Client: What is the starting design, and how does it sit on its target?

The target is an Acidobacteriota DUF469 family protein: MGMVKSKLKRRLRKKFHLGEFQEFGFDVSVNFKKGNGEIQFDKFWNAFIGEIEKNGLVCGGGGDYNGWQVFVTSERKFASPTSSDKERIRIWLESCFEVENCKVGEFLDAWNDPKWNY

The binder is a nanobody: QVQLQESGGGLVQAGGSLRLSCAASGNTFSINKMGWYRQAPGKEREFVAGIVIRHTKYADSVKGRFTISRDNAKNTVYLQMNSLKPEDTAVYYCAAVLPFEPAAYWGQGTQVTVSS

Consultant: Its CDR1 lies against the target's Gly60, Gly62 and Phe71, and CDR2 against Phe71, Ala110 and Trp111. CDR3 spans from the target's strand around Asp27 to Lys115 and Trp116, while framework residues meet Trp116 and Tyr118. Numbering is sequential along each chain, with no antibody scheme. All structures and effects on binding here are computed, not measured.

Client: What happens if we swap the binder's lysine 33 to arginine?

Consultant: Predicted affinity rises. Like lysine, Arg33 rests against the target's Phe71 and Trp116, but it adds a salt bridge to Asp113 and a hydrogen bond to Ala110's backbone. Its broad, charged tip probably gains more than it loses by nearing the target's positive Lys115. This becomes the best design so far, and each swap is tried on whichever design holds that place.

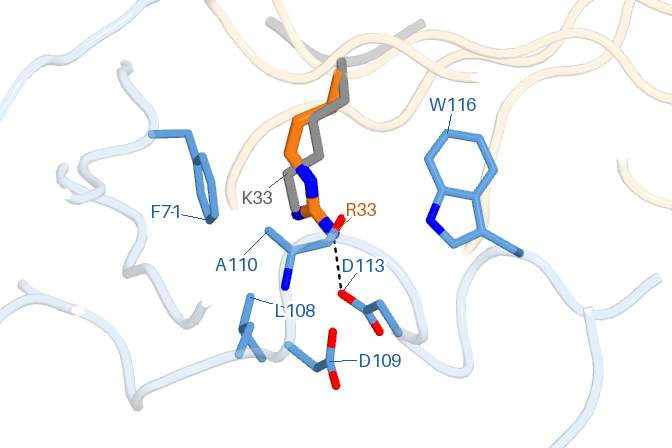
Lysine 33 to arginine near the target's Phe71, Ala110, Asp113 and Trp116, with the old side chain gray, the new one orange and target residues blue. These views use one predicted model apiece and draw its polar contacts as dashes; the discussion ignores those that don't recur across predictions.

Client: And proline 99 to isoleucine, in CDR3?

Consultant: That design is expected to be a much weaker binder. Isoleucine touches the same target residues, Asp27, Gln69 and Val70, so local contacts don't explain it. Proline's ring may hold the loop in shape.

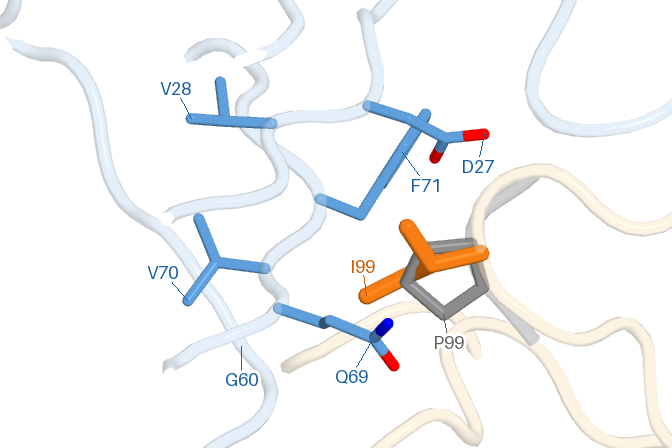
Proline 99 to isoleucine beside the target's Asp27, Gln69 and Val70.

Client: What about valine 52 to alanine with leucine 98 to methionine?

Consultant: The pair is predicted to destabilize the complex greatly. Val52 in CDR2 nestles against the target's Phe71, Ala110 and Trp111, whereas alanine only grazes Trp116, and the binder shifts. Position 98 in CDR3 makes little contact either way. Lost hydrophobic packing is a plausible cause, but the swaps aren't separated.

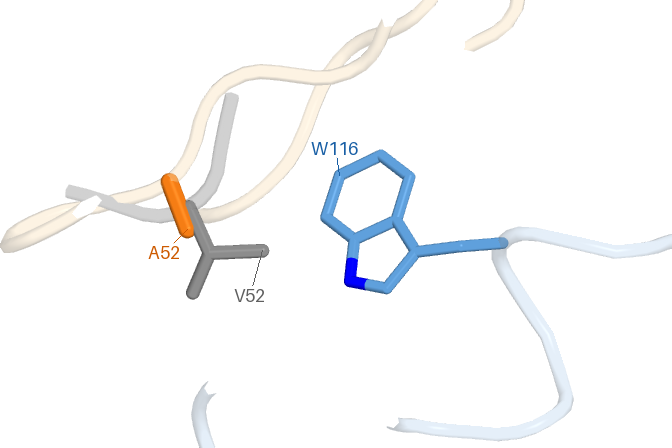
Valine 52 to alanine near the target's Trp116, with the old binder laid onto the new pose.

Client: How about asparagine 32 to tyrosine with phenylalanine 100 to lysine?

Consultant: Predicted affinity is lower. Phe100 in CDR3 lies across the target's Asp27, Val28, Ser29, Lys103 and Gly105, while lysine finds no lasting partner. In a shifted pose, CDR1's Tyr32 trades contact with the target's Gly60 for a backbone hydrogen bond to Gly61. Losing the ring may be costly, though either swap could contribute.

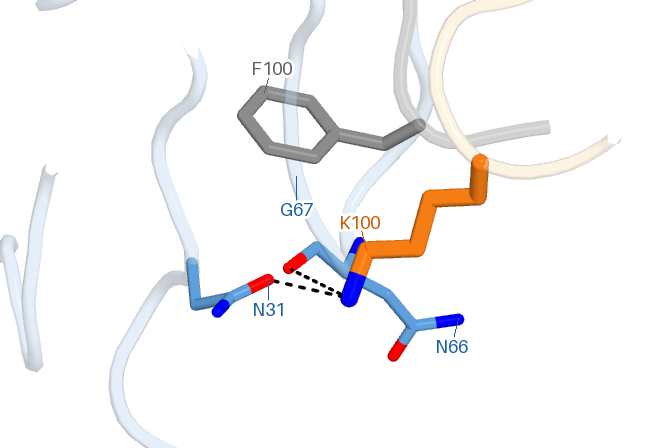
Phenylalanine 100 to lysine with the target's Asn31, Asn66 and Gly67, the old binder laid onto the new pose.

Client: And valine 97 to isoleucine with phenylalanine 100 to glycine?

Consultant: Predicted affinity falls sharply, and no reliable binding arrangement emerges. Val97 in CDR3 normally meets the target's Lys115 and Trp116. Isoleucine adds bulk there, while glycine removes the ring and may loosen the loop. The blame can't be divided.

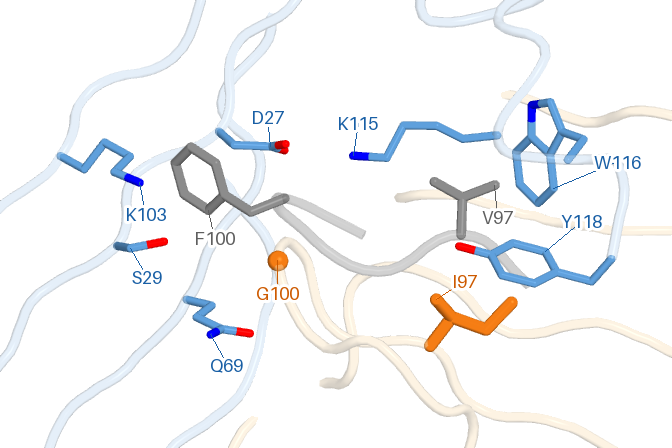
Valine 97 to isoleucine and phenylalanine 100 to glycine, with the target's Asp27, Ser29, Lys115 and Trp116.

Client: What does phenylalanine 100 to tyrosine do alone?

Consultant: It is computed to be highly unfavorable, leaving the binder's placement uncertain. Tyrosine adds only a hydroxyl, which suggests that the site between the target's Val28 and Lys103 suits a plain ring, with no room or partner for a polar tip.

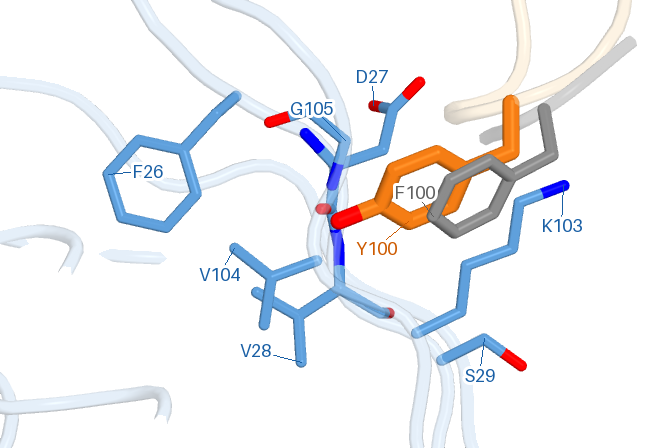
Phenylalanine 100 to tyrosine, laid onto the earlier pose beside the target's Asp27, Val28, Ser29 and Lys103.

Client: And phenylalanine 29 to tyrosine, in CDR1?

Consultant: Predicted affinity is about the same. Either ring lies on the target's Gly62 and Gly63, where the lack of side chains probably leaves space for a hydroxyl. Phe29 stays.

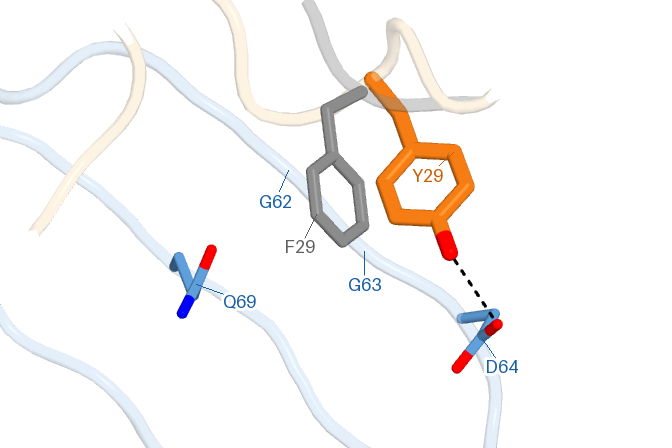
Phenylalanine 29 to tyrosine over the target's Gly62 and Gly63.

Client: What about proline 102 to glutamine?

Consultant: That is computed to be roughly neutral. Both residues merely brush the target's Lys115, and CDR3 apparently doesn't depend on this proline for its shape. The swap isn't kept.

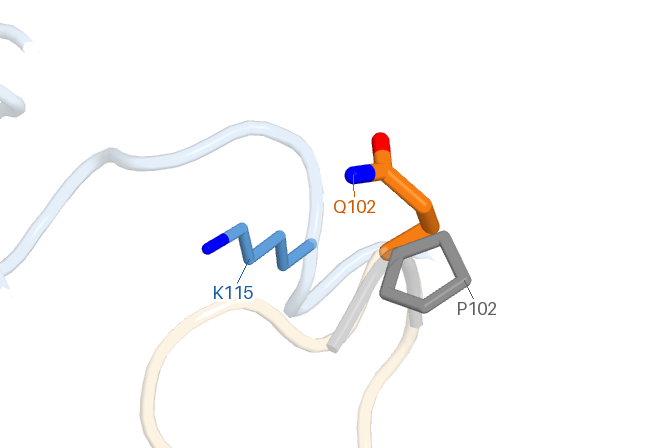
Proline 102 to glutamine near the target's Lys115.

Client: How does valine 52 to tryptophan fare?

Consultant: Predicted affinity hardly moves. The large ring keeps valine's contacts and adds the target's Trp116, but the binder's Arg33 loses its hold on the target's Phe71 and Asp113. Gain and loss may cancel, and valine remains.

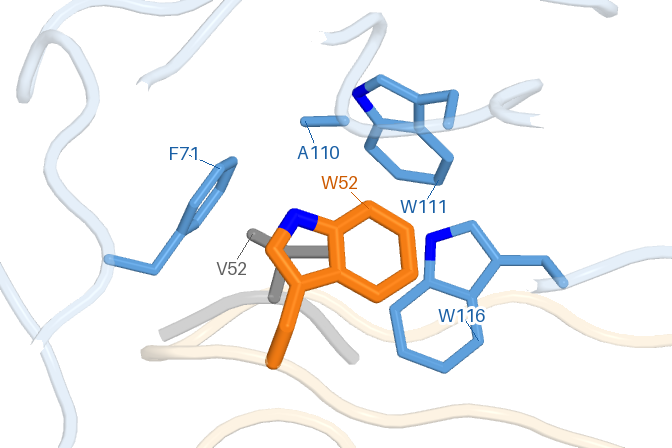
Valine 52 to tryptophan among the target's Phe71, Ala110, Trp111 and Trp116.

Client: And serine 30 to glycine?

Consultant: The design is expected to be a weaker binder. Either residue only skims the target's Gly61 and Gly62, but the binder's Phe29 slips off Gly62, and its Arg33 exchanges the target's Ala110 and Asp113 for Asp27. Glycine's flexibility may unsettle CDR1.

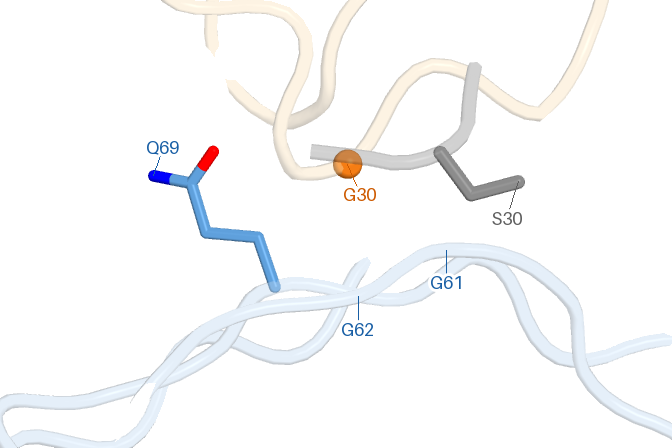
Serine 30 to glycine near the target's Gly61, Gly62 and Gln69, with the old binder laid onto the new pose.

Client: What about glycine 50 to proline?

Consultant: It is predicted to destabilize the complex severely. Gly50 hardly touches the target's Trp111, and proline has no stable contact. Further along CDR2, His55 loses the target's Glu75 and Lys77, so proline may distort the strand leading into that loop.

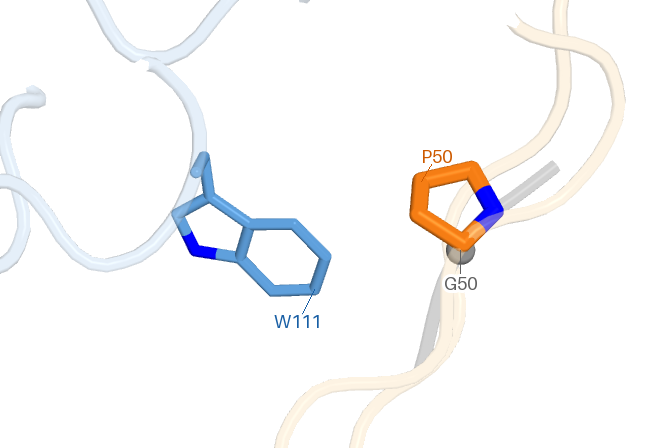
Glycine 50 to proline near the target's Trp111.

Client: And lysine 57 to proline?

Consultant: Predicted affinity is higher. Lys57 in CDR2 touches the target's His17 and Trp111 and hydrogen-bonds to Asn112. Proline instead sits against Trp111 and Trp116, whose aromatic faces probably suit its compact ring. The binder shifts, its Arg33 pairing with the target's Asp27 and its Tyr37 bonding to the target's Trp116 backbone, though some CDR1 packing is lost. With Arg33 and Pro57, this is the best design so far.

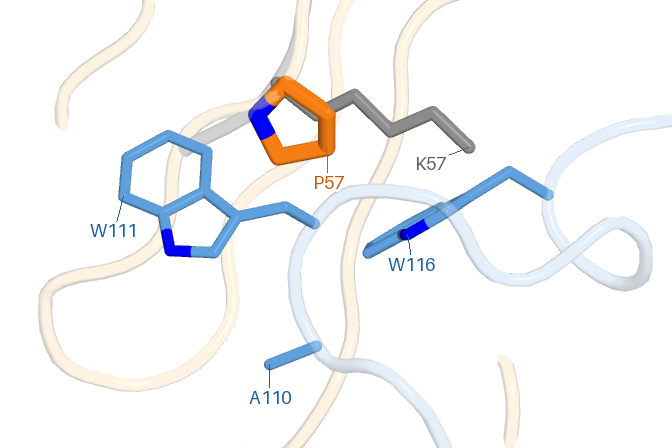
Lysine 57 to proline by the target's Ala110, Trp111 and Trp116, with the old binder laid onto the new pose.

Client: What of valine 52 to tyrosine with valine 97 to alanine?

Consultant: Predicted affinity falls steeply, with no dependable pose. In the best design so far, Val52 meets the target's Phe71 and Trp116, and Val97 its Tyr118. Tyrosine may bury a hydroxyl and alanine may leave a gap, but neither swap is tested alone.

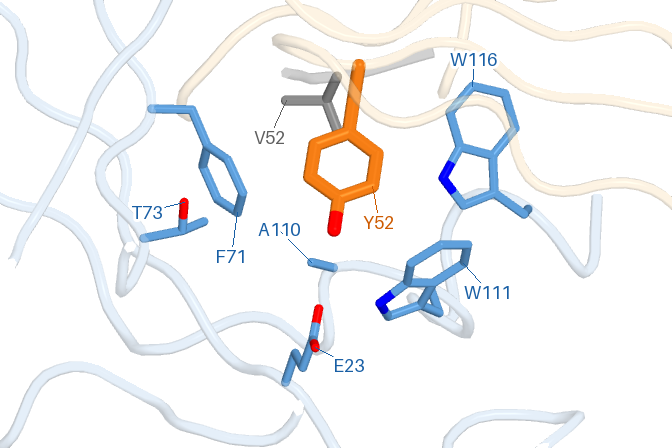
Valine 52 to tyrosine with the target's Phe71, Ala110, Trp111 and Trp116.

Client: And alanine 104 to valine, in CDR3?

Consultant: Predicted affinity is essentially unchanged. Both side chains lean on the target's Tyr118, and the extra bulk finds no new partner. Alanine stays.

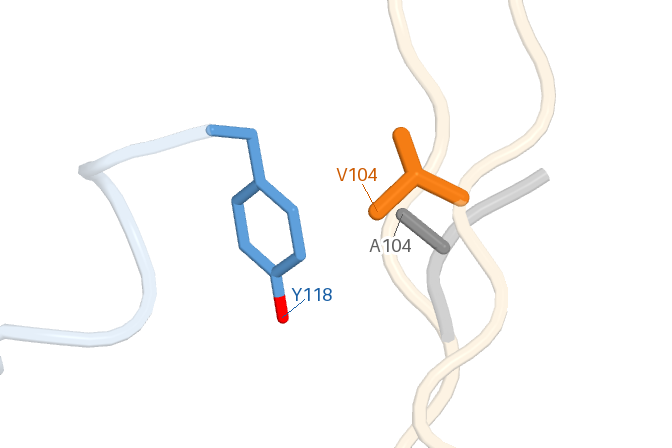
Alanine 104 to valine beside the target's Tyr118.

Client: How about arginine 54 to asparagine?

Consultant: That design is expected to be a far weaker binder. Arg54 in CDR2 forms a salt bridge with the target's Glu23 and hydrogen bonds to the backbone of Ser74 and Arg76. Asparagine, shorter and uncharged, makes none of these, which likely explains the loss.

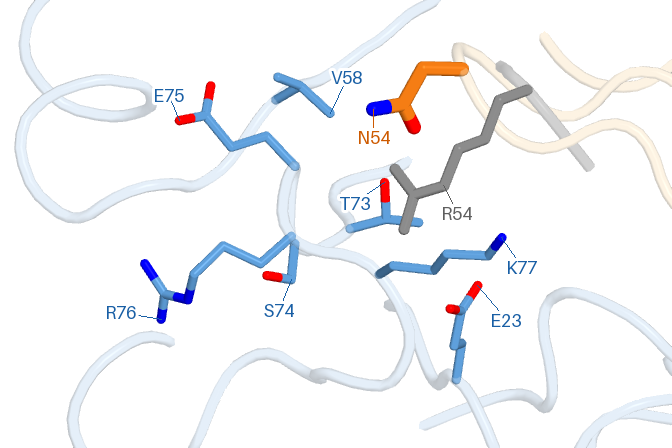
Arginine 54 to asparagine near the target's Glu23, Ser74 and Arg76.

Client: And asparagine 27 to proline, in CDR1?

Consultant: This is computed to make little difference. Asparagine just grazes the target's Asp64 and proline makes no regular contact, so little seems at stake at this edge. The swap is left out.

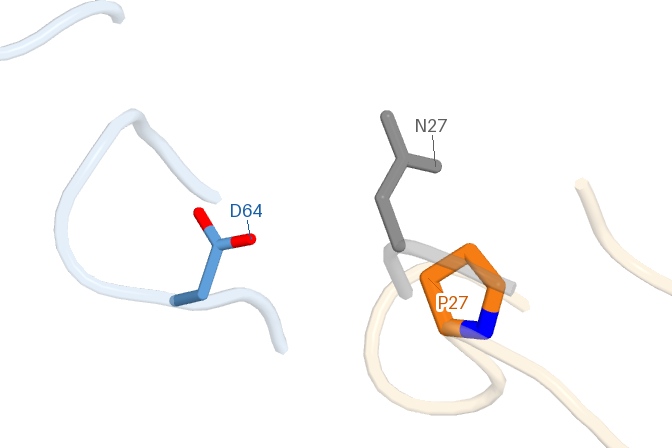
Asparagine 27 to proline near the target's Asp64.

Client: What about valine 52 to leucine with glutamate 101 to serine?

Consultant: Together they are predicted to stabilize the complex. Leucine keeps valine's contacts with the target's Phe71 and Trp116 and also reaches Ala110. Glu101 in CDR3 scarcely touches the target's Gln69, whereas the backbone of Ser101 hydrogen-bonds to Lys115, as does that of the binder's Leu98. Fuller packing and a better seated CDR3 may both help, but neither swap can be credited alone. Both are kept.

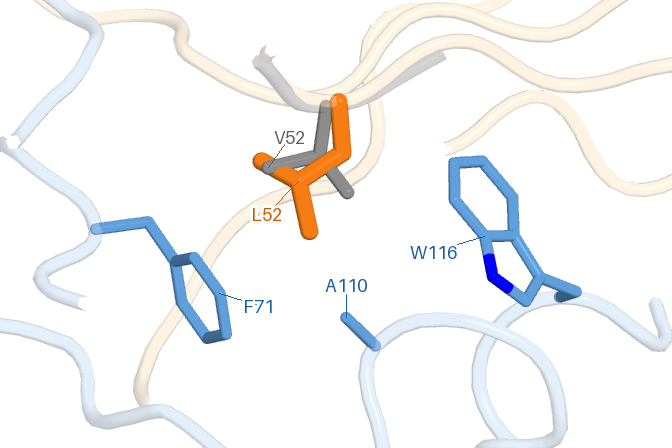
Valine 52 to leucine against the target's Phe71, Ala110 and Trp116.

Client: Which design comes out best overall?

Consultant: That one, combining Arg33, Leu52, Pro57 and Ser101. It is expected to be a much stronger binder than the start, and its interface is predicted with confidence.

Its sequence is: QVQLQESGGGLVQAGGSLRLSCAASGNTFSINRMGWYRQAPGKEREFVAGILIRHTPYADSVKGRFTISRDNAKNTVYLQMNSLKPEDTAVYYCAAVLPFSPAAYWGQGTQVTVSS

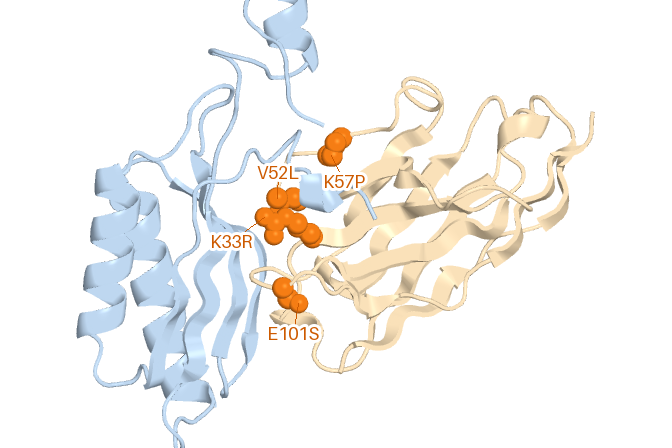
The final complex, with the target pale blue, the binder pale orange and side chains that differ from the start as orange spheres.

Client: So what does this target want from a binder?

Consultant: The predictions favor hydrophobic cover for the target's Phe71, Trp111 and Trp116, supplied by the binder's Leu52, Ile53 and Pro57, with its framework Tyr37, Phe47 and Trp106 around the target's Trp116 and Tyr118. They favor arginines at binder positions 33 and 54, reaching the target's Asp27 and Glu23. In CDR3 they favor proline at 99, an unmodified phenyl ring at 100, and a backbone placed to hydrogen-bond with the target's Lys115 and Tyr118.

On the binder, they argue against tyrosine at 100, isoleucine at 99, asparagine at 54, glycine at 30 and proline at 50. Shrinking 52 or changing 97 also looks risky, though that evidence comes only from paired swaps. Positions 27, 29, 102 and 104 accept the swaps tried, with no predicted gain.